Antibody Fv Recognition of an Hpt Domain-Containing Protein from Hyphomicrobiales

The target is an Hpt domain-containing protein from Hyphomicrobiales, possibly one domain of it. The binder is an antibody Fv with a heavy chain (HC) and a light chain (LC), each numbered sequentially from its first residue.

Target sequence: MHNNHDDENQSAEEGRTGRRFVDAPPIDMAHLTRHTLGDEGIAHEVLSLFLLEVESARKLLPECNEKELLEIAHRIKGGARAVGAFVLADIAADIEDAPQDRSLVDEFLDMAEKVELYVDAISTDRRRATG

Starting binder, HC and LC: VH: QVQLQQSGPELVRPGVSVKISCKGSGHLSRYSYIHWVRQSHVKSLEWIGVIFVLGNRTNYNQRFKGKATMTVDKSSSTAYLELARLTSEDSAIYYCSRGDILIFEPPDYWGQGTTLTVSS VL: DIMLTQSPLSLPVSLGDQASISCRSSQGLRNEWGSNYLEWYLQKPGQSPKLLIYKASNRASGVPDRFSGSGSGTDFILKISRVEAEDLGVYYCFQSFDTPLTFGGGTKLEIK

In silico complex, binder last:
Amino acid sequence: MHNNHDDENQSAEEGRTGRRFVDAPPIDMAHLTRHTLGDEGIAHEVLSLFLLEVESARKLLPECNEKELLEIAHRIKGGARAVGAFVLADIAADIEDAPQDRSLVDEFLDMAEKVELYVDAISTDRRRATG
Amino acid sequence: QVQLQQSGPELVRPGVSVKISCKGSGHLSRYSYIHWVRQSHVKSLEWIGVIFVLGNRTNYNQRFKGKATMTVDKSSSTAYLELARLTSEDSAIYYCSRGDILIFEPPDYWGQGTTLTVSS
Amino acid sequence: DIMLTQSPLSLPVSLGDQASISCRSSQGLRNEWGSNYLEWYLQKPGQSPKLLIYKASNRASGVPDRFSGSGSGTDFILKISRVEAEDLGVYYCFQSFDTPLTFGGGTKLEIK
């Protein structure tokens, strides 16, 4: 439900639902900073651990049964909220509410990739900043 | 599930130091963090700071810098709060609260409190 | 420092009443994504604080649904739909938006 949604500077395709065409970064870095009380080293470690969980989930979700799906979605929802990946967390919550709808797994996998690319870009920028 | 046990009450004279302990029944992981909070009649609840086990990293309320020192001993799963140069204004109940940085919910594990009385 | 002002300071009730407690922040507590960094705690006599509500409106695990939190930005409300004896004590709001983290002054819920 978070969105910059009230019809400003968005493409026509984004509409009021916002989730499918979110402009915001995949991770709310301001949230992560507050969760880790401004410690960049802690924030980096938390992101790294979350990505390991995301990667594990991506491997399991295409083949898991409904019970496994719910367990994975619940765990990812918690971790995603902790790091500020709120769109991914919302998709995980939708999976919890409708585990029979396997199209939600496709949405999850797409957003998970965006999260991974975003974190990789942050890591690359940190190396360049030291160069 | 985790119960936090704090050290017992302290009655001390002004000018000394005390060290309050906070220990859980569960293992203290590298992702654990511990908040310290005190409660007095005058100022009610005050946040002292937080220590992250990962890297022994701390964030102190500025009012307590130089007064409070937070540490963790992973081998004993115990967090410590040391208070220096005590005055009667430091008389309060001191609480610890423990959480995990990989969990969105704030910590729901609190110690029972340690009463510190600094008598003149 | 962010200051949190609670009202009322004391709230006498009869068991079964609805209760409402207000917390006002000197600064907005909502981030760019709409999350509000405000918590509610209950401290019963002789006990440590216990978390009731986090991020303004989420009930902590094990908290009865008669507790609800609402509000955004600078103005927040905790409601108890039917007060029970176990709900008596002092309620504190707490902000986790900026350091130093700070508490409200407390609201004592007590029997008339």

Every structure and every ranking below was computed by a structure prediction model, and none has been tested at the bench.

Step 1. Two HC replacements were made together: Y31D in CDR-H1 and I103W in CDR-H3. In the starting design, Y31 hydrogen-bonded to target E45 and lay against E45 and L49, while I103 only grazed target H35 and A82. The pair ranked better than the start and became the incumbent. D31 kept just a slight touch on L49, but W103 settled against target H74 and G78, and HC L54 added contacts with V46 and L49. The broad aromatic surface of W103 may have helped, though the two replacements were not separated.

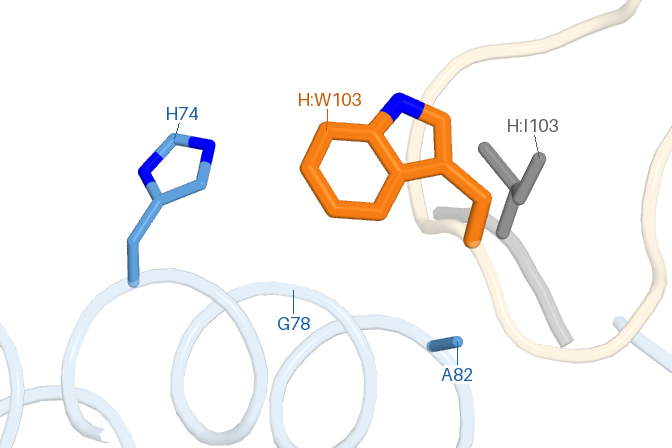
HC I103W beside target residues H74, G78 and A82, with the old side chain in gray, the new one in orange and the target in blue. Only one of the repeated predictions is pictured each time, with dashes for its possible hydrogen bonds; the text counts only contacts that most of the models share.

Step 2. Two CDR-H3 residues changed next, through HC I101H and W103L. I101 made a backbone hydrogen bond to target H35 and rested against H35 and V46; W103 covered H74 and G78. The result ranked far lower, so the incumbent stayed. No complex was predicted with confidence, which leaves no new contacts to interpret. One plausible reason is that histidine is more polar than the isoleucine it replaced beside V46, but the loss of the tryptophan could matter as much.

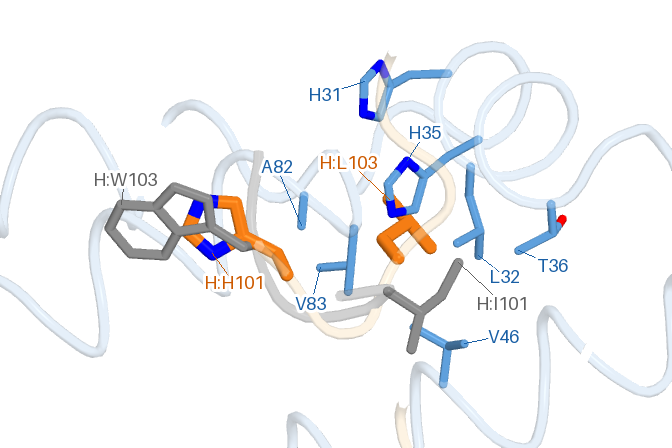
HC I101H and W103L, laid onto the earlier design's pose, near target residues H31, L32, H35, T36, V46, A82 and V83.

Step 3. This step paired HC V50M in CDR-H2 with LC Y37F in CDR-L1. V50 sat against target L37. LC Y37 hydrogen-bonded to target H31 and also lay against H31 and R34. Predicted binding ranked far worse, and the incumbent was kept. The model again gave no pose firm enough to read. Phenylalanine lacks tyrosine's hydroxyl and so cannot replace a side-chain hydrogen bond, which may be part of the cause; the share due to V50M is unknown.

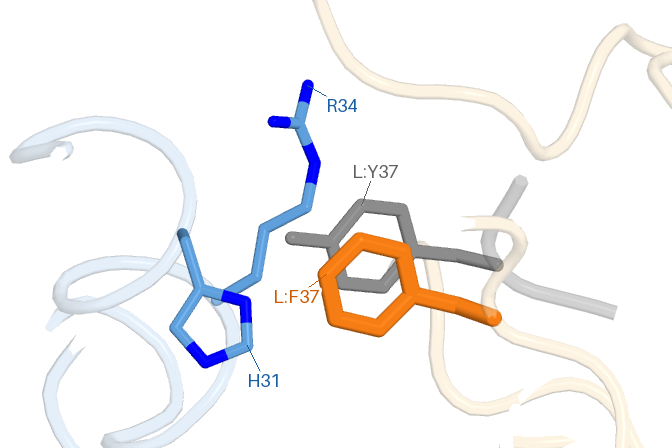
LC Y37F near target residues H31 and R34.

Step 4. HC G55S, in CDR-H2, was combined with LC Y37S. G55 had no lasting contact with the target, whereas Y37 held its hydrogen bond to target H31 and its contacts with H31 and R34. Against the incumbent, which remained in place, this version ranked far lower. Its binding pose was too uncertain to show what either serine did. Serine keeps a hydroxyl but loses the aromatic ring, so lost surface near H31 and R34 is a reasonable inference.

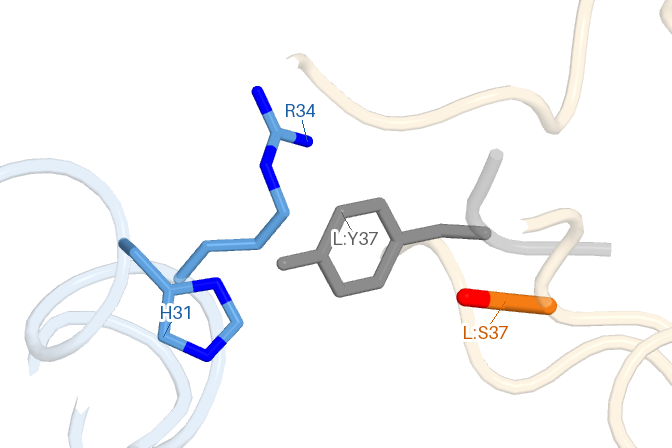
LC Y37S near target residues H31 and R34.

Step 5. The replacements were HC R30Y in CDR-H1 and LC F97E in CDR-L3. R30 rested against target L49. F97 made a backbone hydrogen bond to target R34 and laid its ring against the same residue. The design fell far below the incumbent, which was retained. An acidic residue might have been expected to suit the positively charged R34, yet no confident complex emerged, and the available contacts do not explain the result.

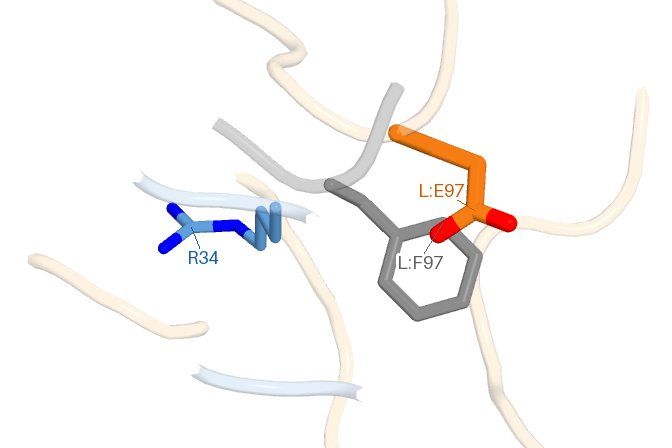
LC F97E near target residue R34.

Step 6. HC L54I in CDR-H2 was tried with LC Y37I. L54 lay against target E45, V46 and L49; Y37 was again the partner of H31 and R34. The pair ranked worse, and the incumbent carried on. I54 kept E45 and L49 but lost V46, while I37 had no stable target contact. HC F52, N59 and I101 also gave up contacts with T36, L37 and H35, respectively. Isoleucine cannot form tyrosine's side-chain hydrogen bond, a likely but unisolated part of the loss.

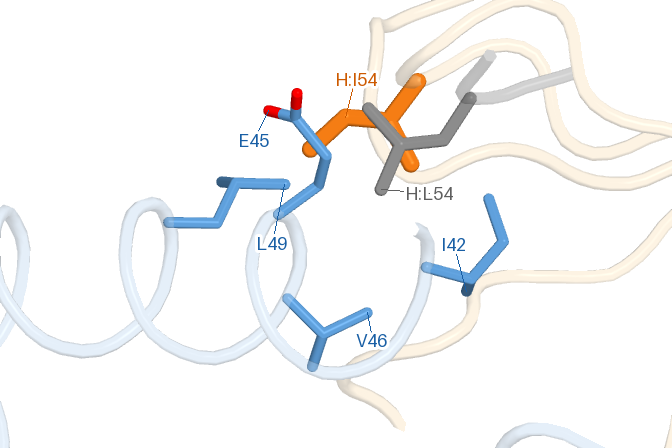
HC L54I near target residues I42, E45, V46 and L49.

Step 7. Here HC R57L in CDR-H2 met HC F104Y in CDR-H3. R57 formed a salt bridge with target D39 and touched D39 and I42; F104 lay against G78 and R81. This combination ranked lower than the incumbent, which was not replaced. L57 retained only I42. Y104 kept R81, dropped G78 and reached H31 and F86. Since leucine carries no charge, the lost salt bridge to D39 is a probable contributor, though F104Y changed at the same time.

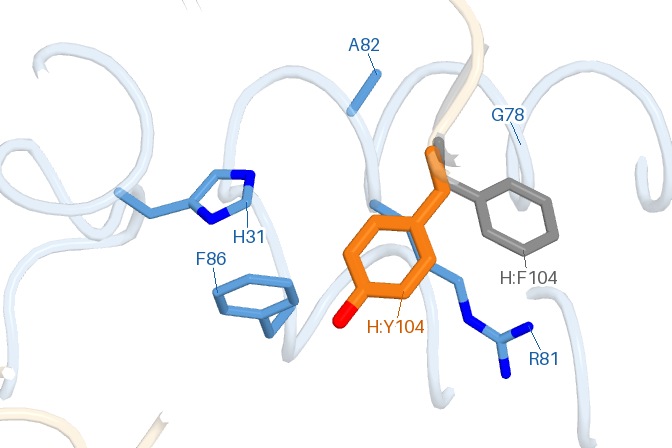
HC F104Y near target residues H31, G78, R81, A82 and F86.

Step 8. HC L102M in CDR-H3 accompanied LC Y37R. L102 sat against target L49 and F50, and Y37 still bonded to H31 and lay against H31 and R34. The outcome was far worse than the incumbent, which stayed in place. With no reliable pose, the new contacts are unknown. Arginine at LC position 37 would bring positive charge towards target R34, so repulsion is a fair suspicion, but the methionine cannot be excluded.

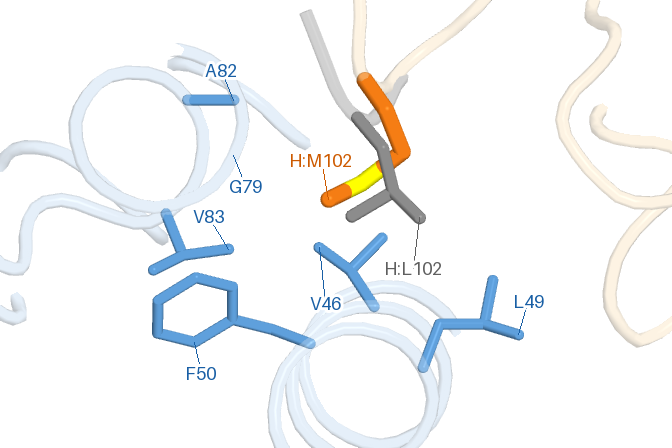
HC L102M near target residues V46, L49, F50, G79, A82 and V83.

Step 9. Both replacements fell in CDR-L1: LC E32S and W33D. E32 placed its negative charge close to the like charge of target D28. W33 lay against A24 and D28 and hydrogen-bonded to D28. The new version ranked higher and became the incumbent. S32 only brushed A30, and D33 rested against H31. Some HC contacts disappeared, including W47 with L37, F52 with T36 and the N59 hydrogen bond to the backbone of L37. Relief of the E32–D28 repulsion may have outweighed these losses, but W33D was not tested apart from it.

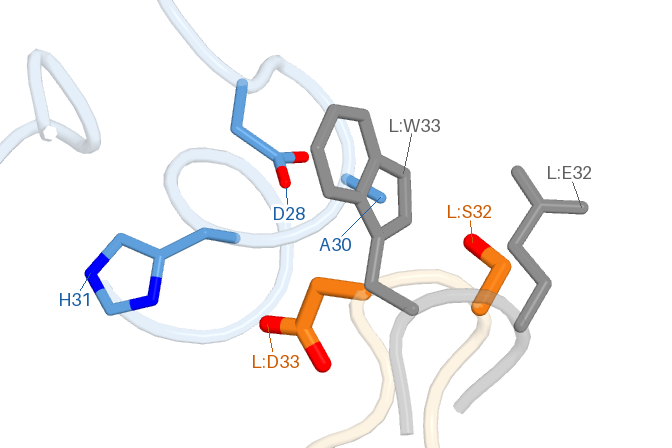
LC W33D and E32S near target residues D28, A30 and H31, with the old binder laid onto the new pose.

Step 10. HC D31Y brought back the starting residue in CDR-H1, alongside LC T99V in CDR-L3. D31 made only a slight contact with target L49, and T99 sat against L37. The pair ranked far worse, leaving the incumbent unchanged. Y31 gained a fuller contact with L49, and V99 still touched L37. Elsewhere, HC L54 gave up V46 and L49 for I42, and HC L102 lost F50. The local contacts alone do not explain so large a drop.

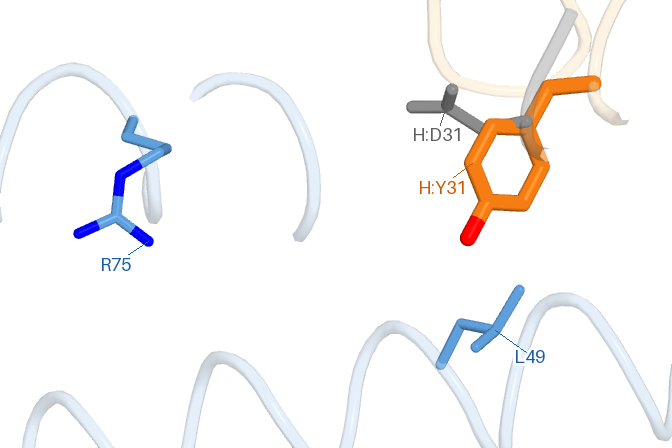
HC D31Y near target residues L49 and R75.

Step 11. HC D31Y returned, now with HC L54H. D31 still only skimmed target L49, while L54 covered E45, V46 and L49. Again the ranking was far lower, and the incumbent held. Y31 lay against L49 and hydrogen-bonded to E53; H54 hydrogen-bonded to E45 and touched L49. In exchange, HC L102 lost L49 and F50, and W103 lost H74. The new polar contacts apparently did not make up for the lost apolar ones.

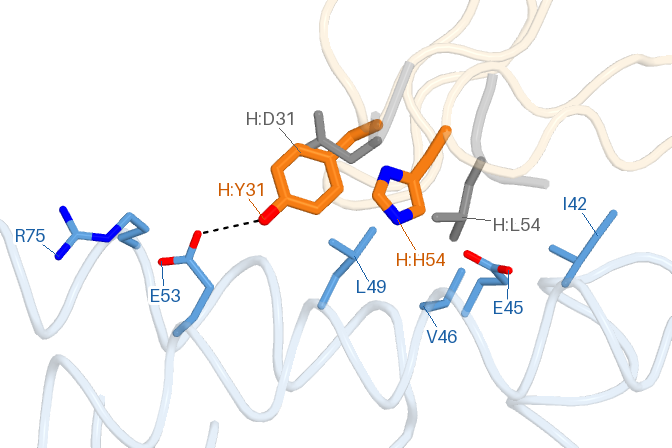
HC L54H and D31Y near target residues I42, E45, V46, L49, E53 and R75.

Step 12. HC L54H was next joined to LC T99V. The incumbent's L54 rested on target E45, V46 and L49, and its T99 on L37. This version also ranked far worse and was not carried forward. H54 bonded to E45 but left V46 and L49, while V99 remained against L37. HC W103 exchanged H74 for R75, and F104 lost G78 and R81. Histidine's greater polarity probably suited the apolar V46 and L49 less well than leucine did.

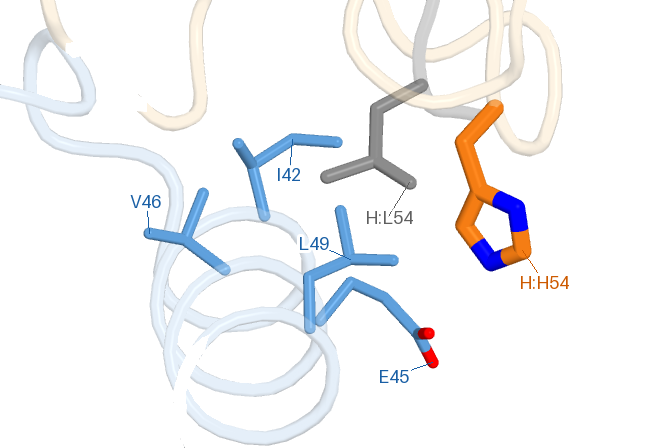
HC L54H near target residues I42, E45, V46 and L49.

Step 13. Two HC glycines were replaced, by G55S in CDR-H2 and G99D in CDR-H3. G55 made a marginal contact with target E45; G99 had no steady one. The design ranked worse than the incumbent, which was kept. S55 formed a hydrogen bond to E45, and D99 remained without a steady contact. HC Y33 and F52 gained apolar contacts, but L54 lost V46, R57 lost its packing against D39 and W103 lost H74. Why the balance was unfavorable is not clear from these changes.

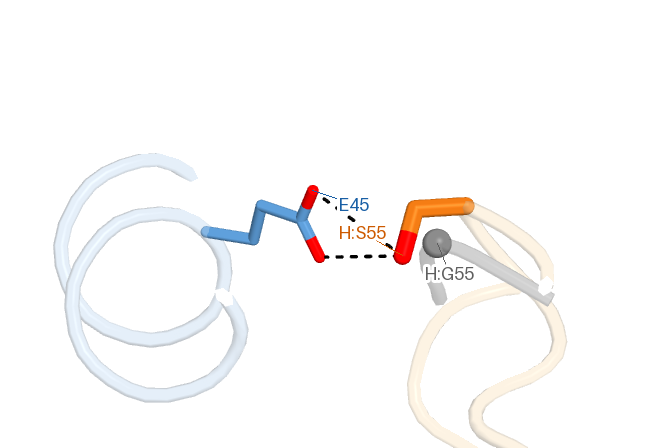
HC G55S near target residue E45.

Step 14. HC D31Y and G55S were then combined. D31 barely met target L49, and G55 barely met E45. The outcome was far worse, and the incumbent was retained. Y31 touched L49 and hydrogen-bonded to E53, and S55 lay against E45, but the whole binding pose shifted. HC L54 lost E45 and V46, and R57 lost its packing on D39. Because the pose moved, the result cannot be assigned to a single local contact.

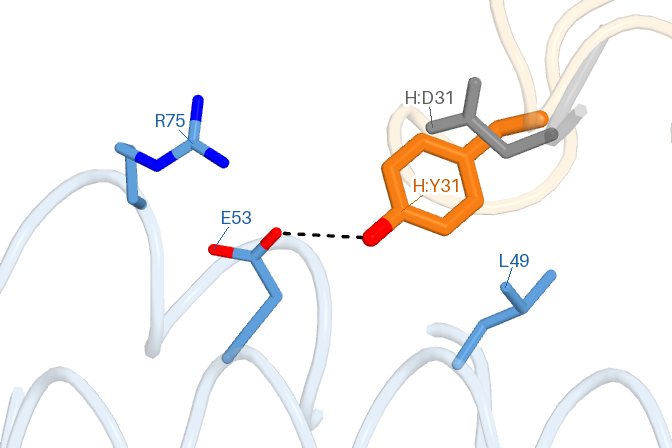
HC D31Y near target residues L49, E53 and R75.

Step 15. HC F104L in CDR-H3 was paired with LC N31W in CDR-L1. F104 lay against target G78 and R81. LC N31 hydrogen-bonded to the backbone of A30 and to R34, and also rested on R34. Ranking fell far below the incumbent, which stayed. L104 made only faint contact with H31, R81 and A82. W31 kept the A30 bond and touched A30 and R34, but lost the hydrogen bond to R34. Leucine's smaller, non-aromatic side chain may have covered this surface less well.

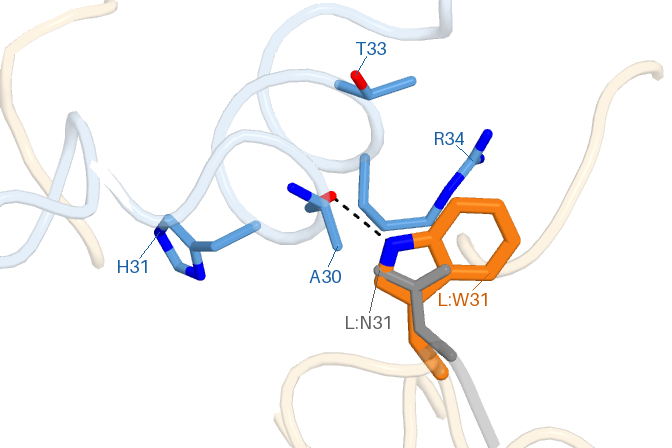
LC N31W near target residues A30, H31, T33 and R34.

Step 16. The replacements were LC N31R and D33Q, both in CDR-L1. N31 held its bonds to the A30 backbone and to target R34, and D33 rested against H31. The pair ranked lower, and the incumbent was unchanged. R31 lay close to R34, and Q33 had no steady contact. Repulsion between the two arginines is a likely contributor, though D33Q came with it.

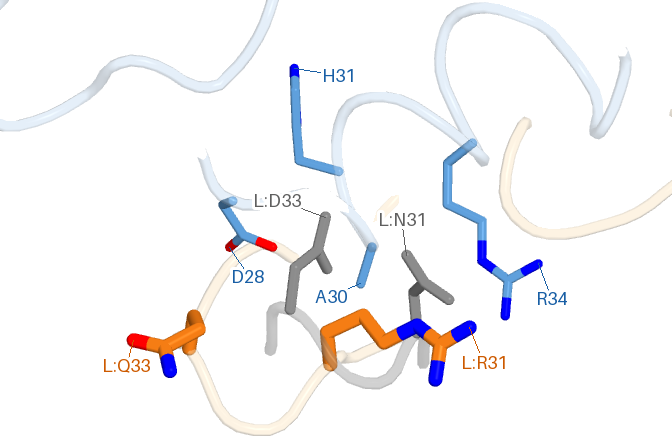
LC N31R and D33Q near target residues D28, A30, H31 and R34.

The best design overall was therefore the one from step 9, carrying HC Y31D and I103W with LC E32S and W33D. It ranked far better than the start, and its interface was predicted with moderate confidence.

Best design, HC and LC: VH: QVQLQQSGPELVRPGVSVKISCKGSGHLSRDSYIHWVRQSHVKSLEWIGVIFVLGNRTNYNQRFKGKATMTVDKSSSTAYLELARLTSEDSAIYYCSRGDILWFEPPDYWGQGTTLTVSS VL: DIMLTQSPLSLPVSLGDQASISCRSSQGLRNSDGSNYLEWYLQKPGQSPKLLIYKASNRASGVPDRFSGSGSGTDFILKISRVEAEDLGVYYCFQSFDTPLTFGGGTKLEIK

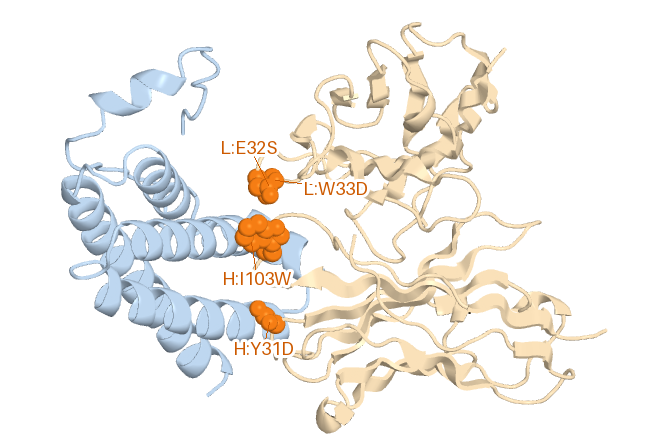
The whole complex, with the target in pale blue, the binder in pale orange and the side chains that differ from the start as orange spheres.

What this target wants from a binder, as far as the predictions favor it, is an apolar HC surface framed by a few well-placed polar contacts. L54, I101 and L102 cover target H35, E45, V46, L49 and F50; histidine, isoleucine or methionine variants there all ranked lower, always with partners. W103 beside H74 and G78 was favored over isoleucine and leucine, and F104 over tyrosine and leucine. R57 should keep its positive charge for D39. At HC position 31, aspartate was favored over tyrosine in every comparison, for reasons the contacts leave open, and glycine was favored at HC position 55.

On the LC, Y37 appears to need both its ring and its hydroxyl near H31 and R34, since phenylalanine, serine, isoleucine and arginine all fared worse. N31 suits A30 and R34 better than tryptophan or arginine, and F97 was favored over glutamate. Serine at position 32 and aspartate at position 33 were favored as a pair. Avoid added positive charge near R34, negative charge at LC position 32 near D28, and polar replacements for L54 that gain a bond to E45 at the cost of apolar contact. Because every step changed two residues, each of these lessons remains provisional.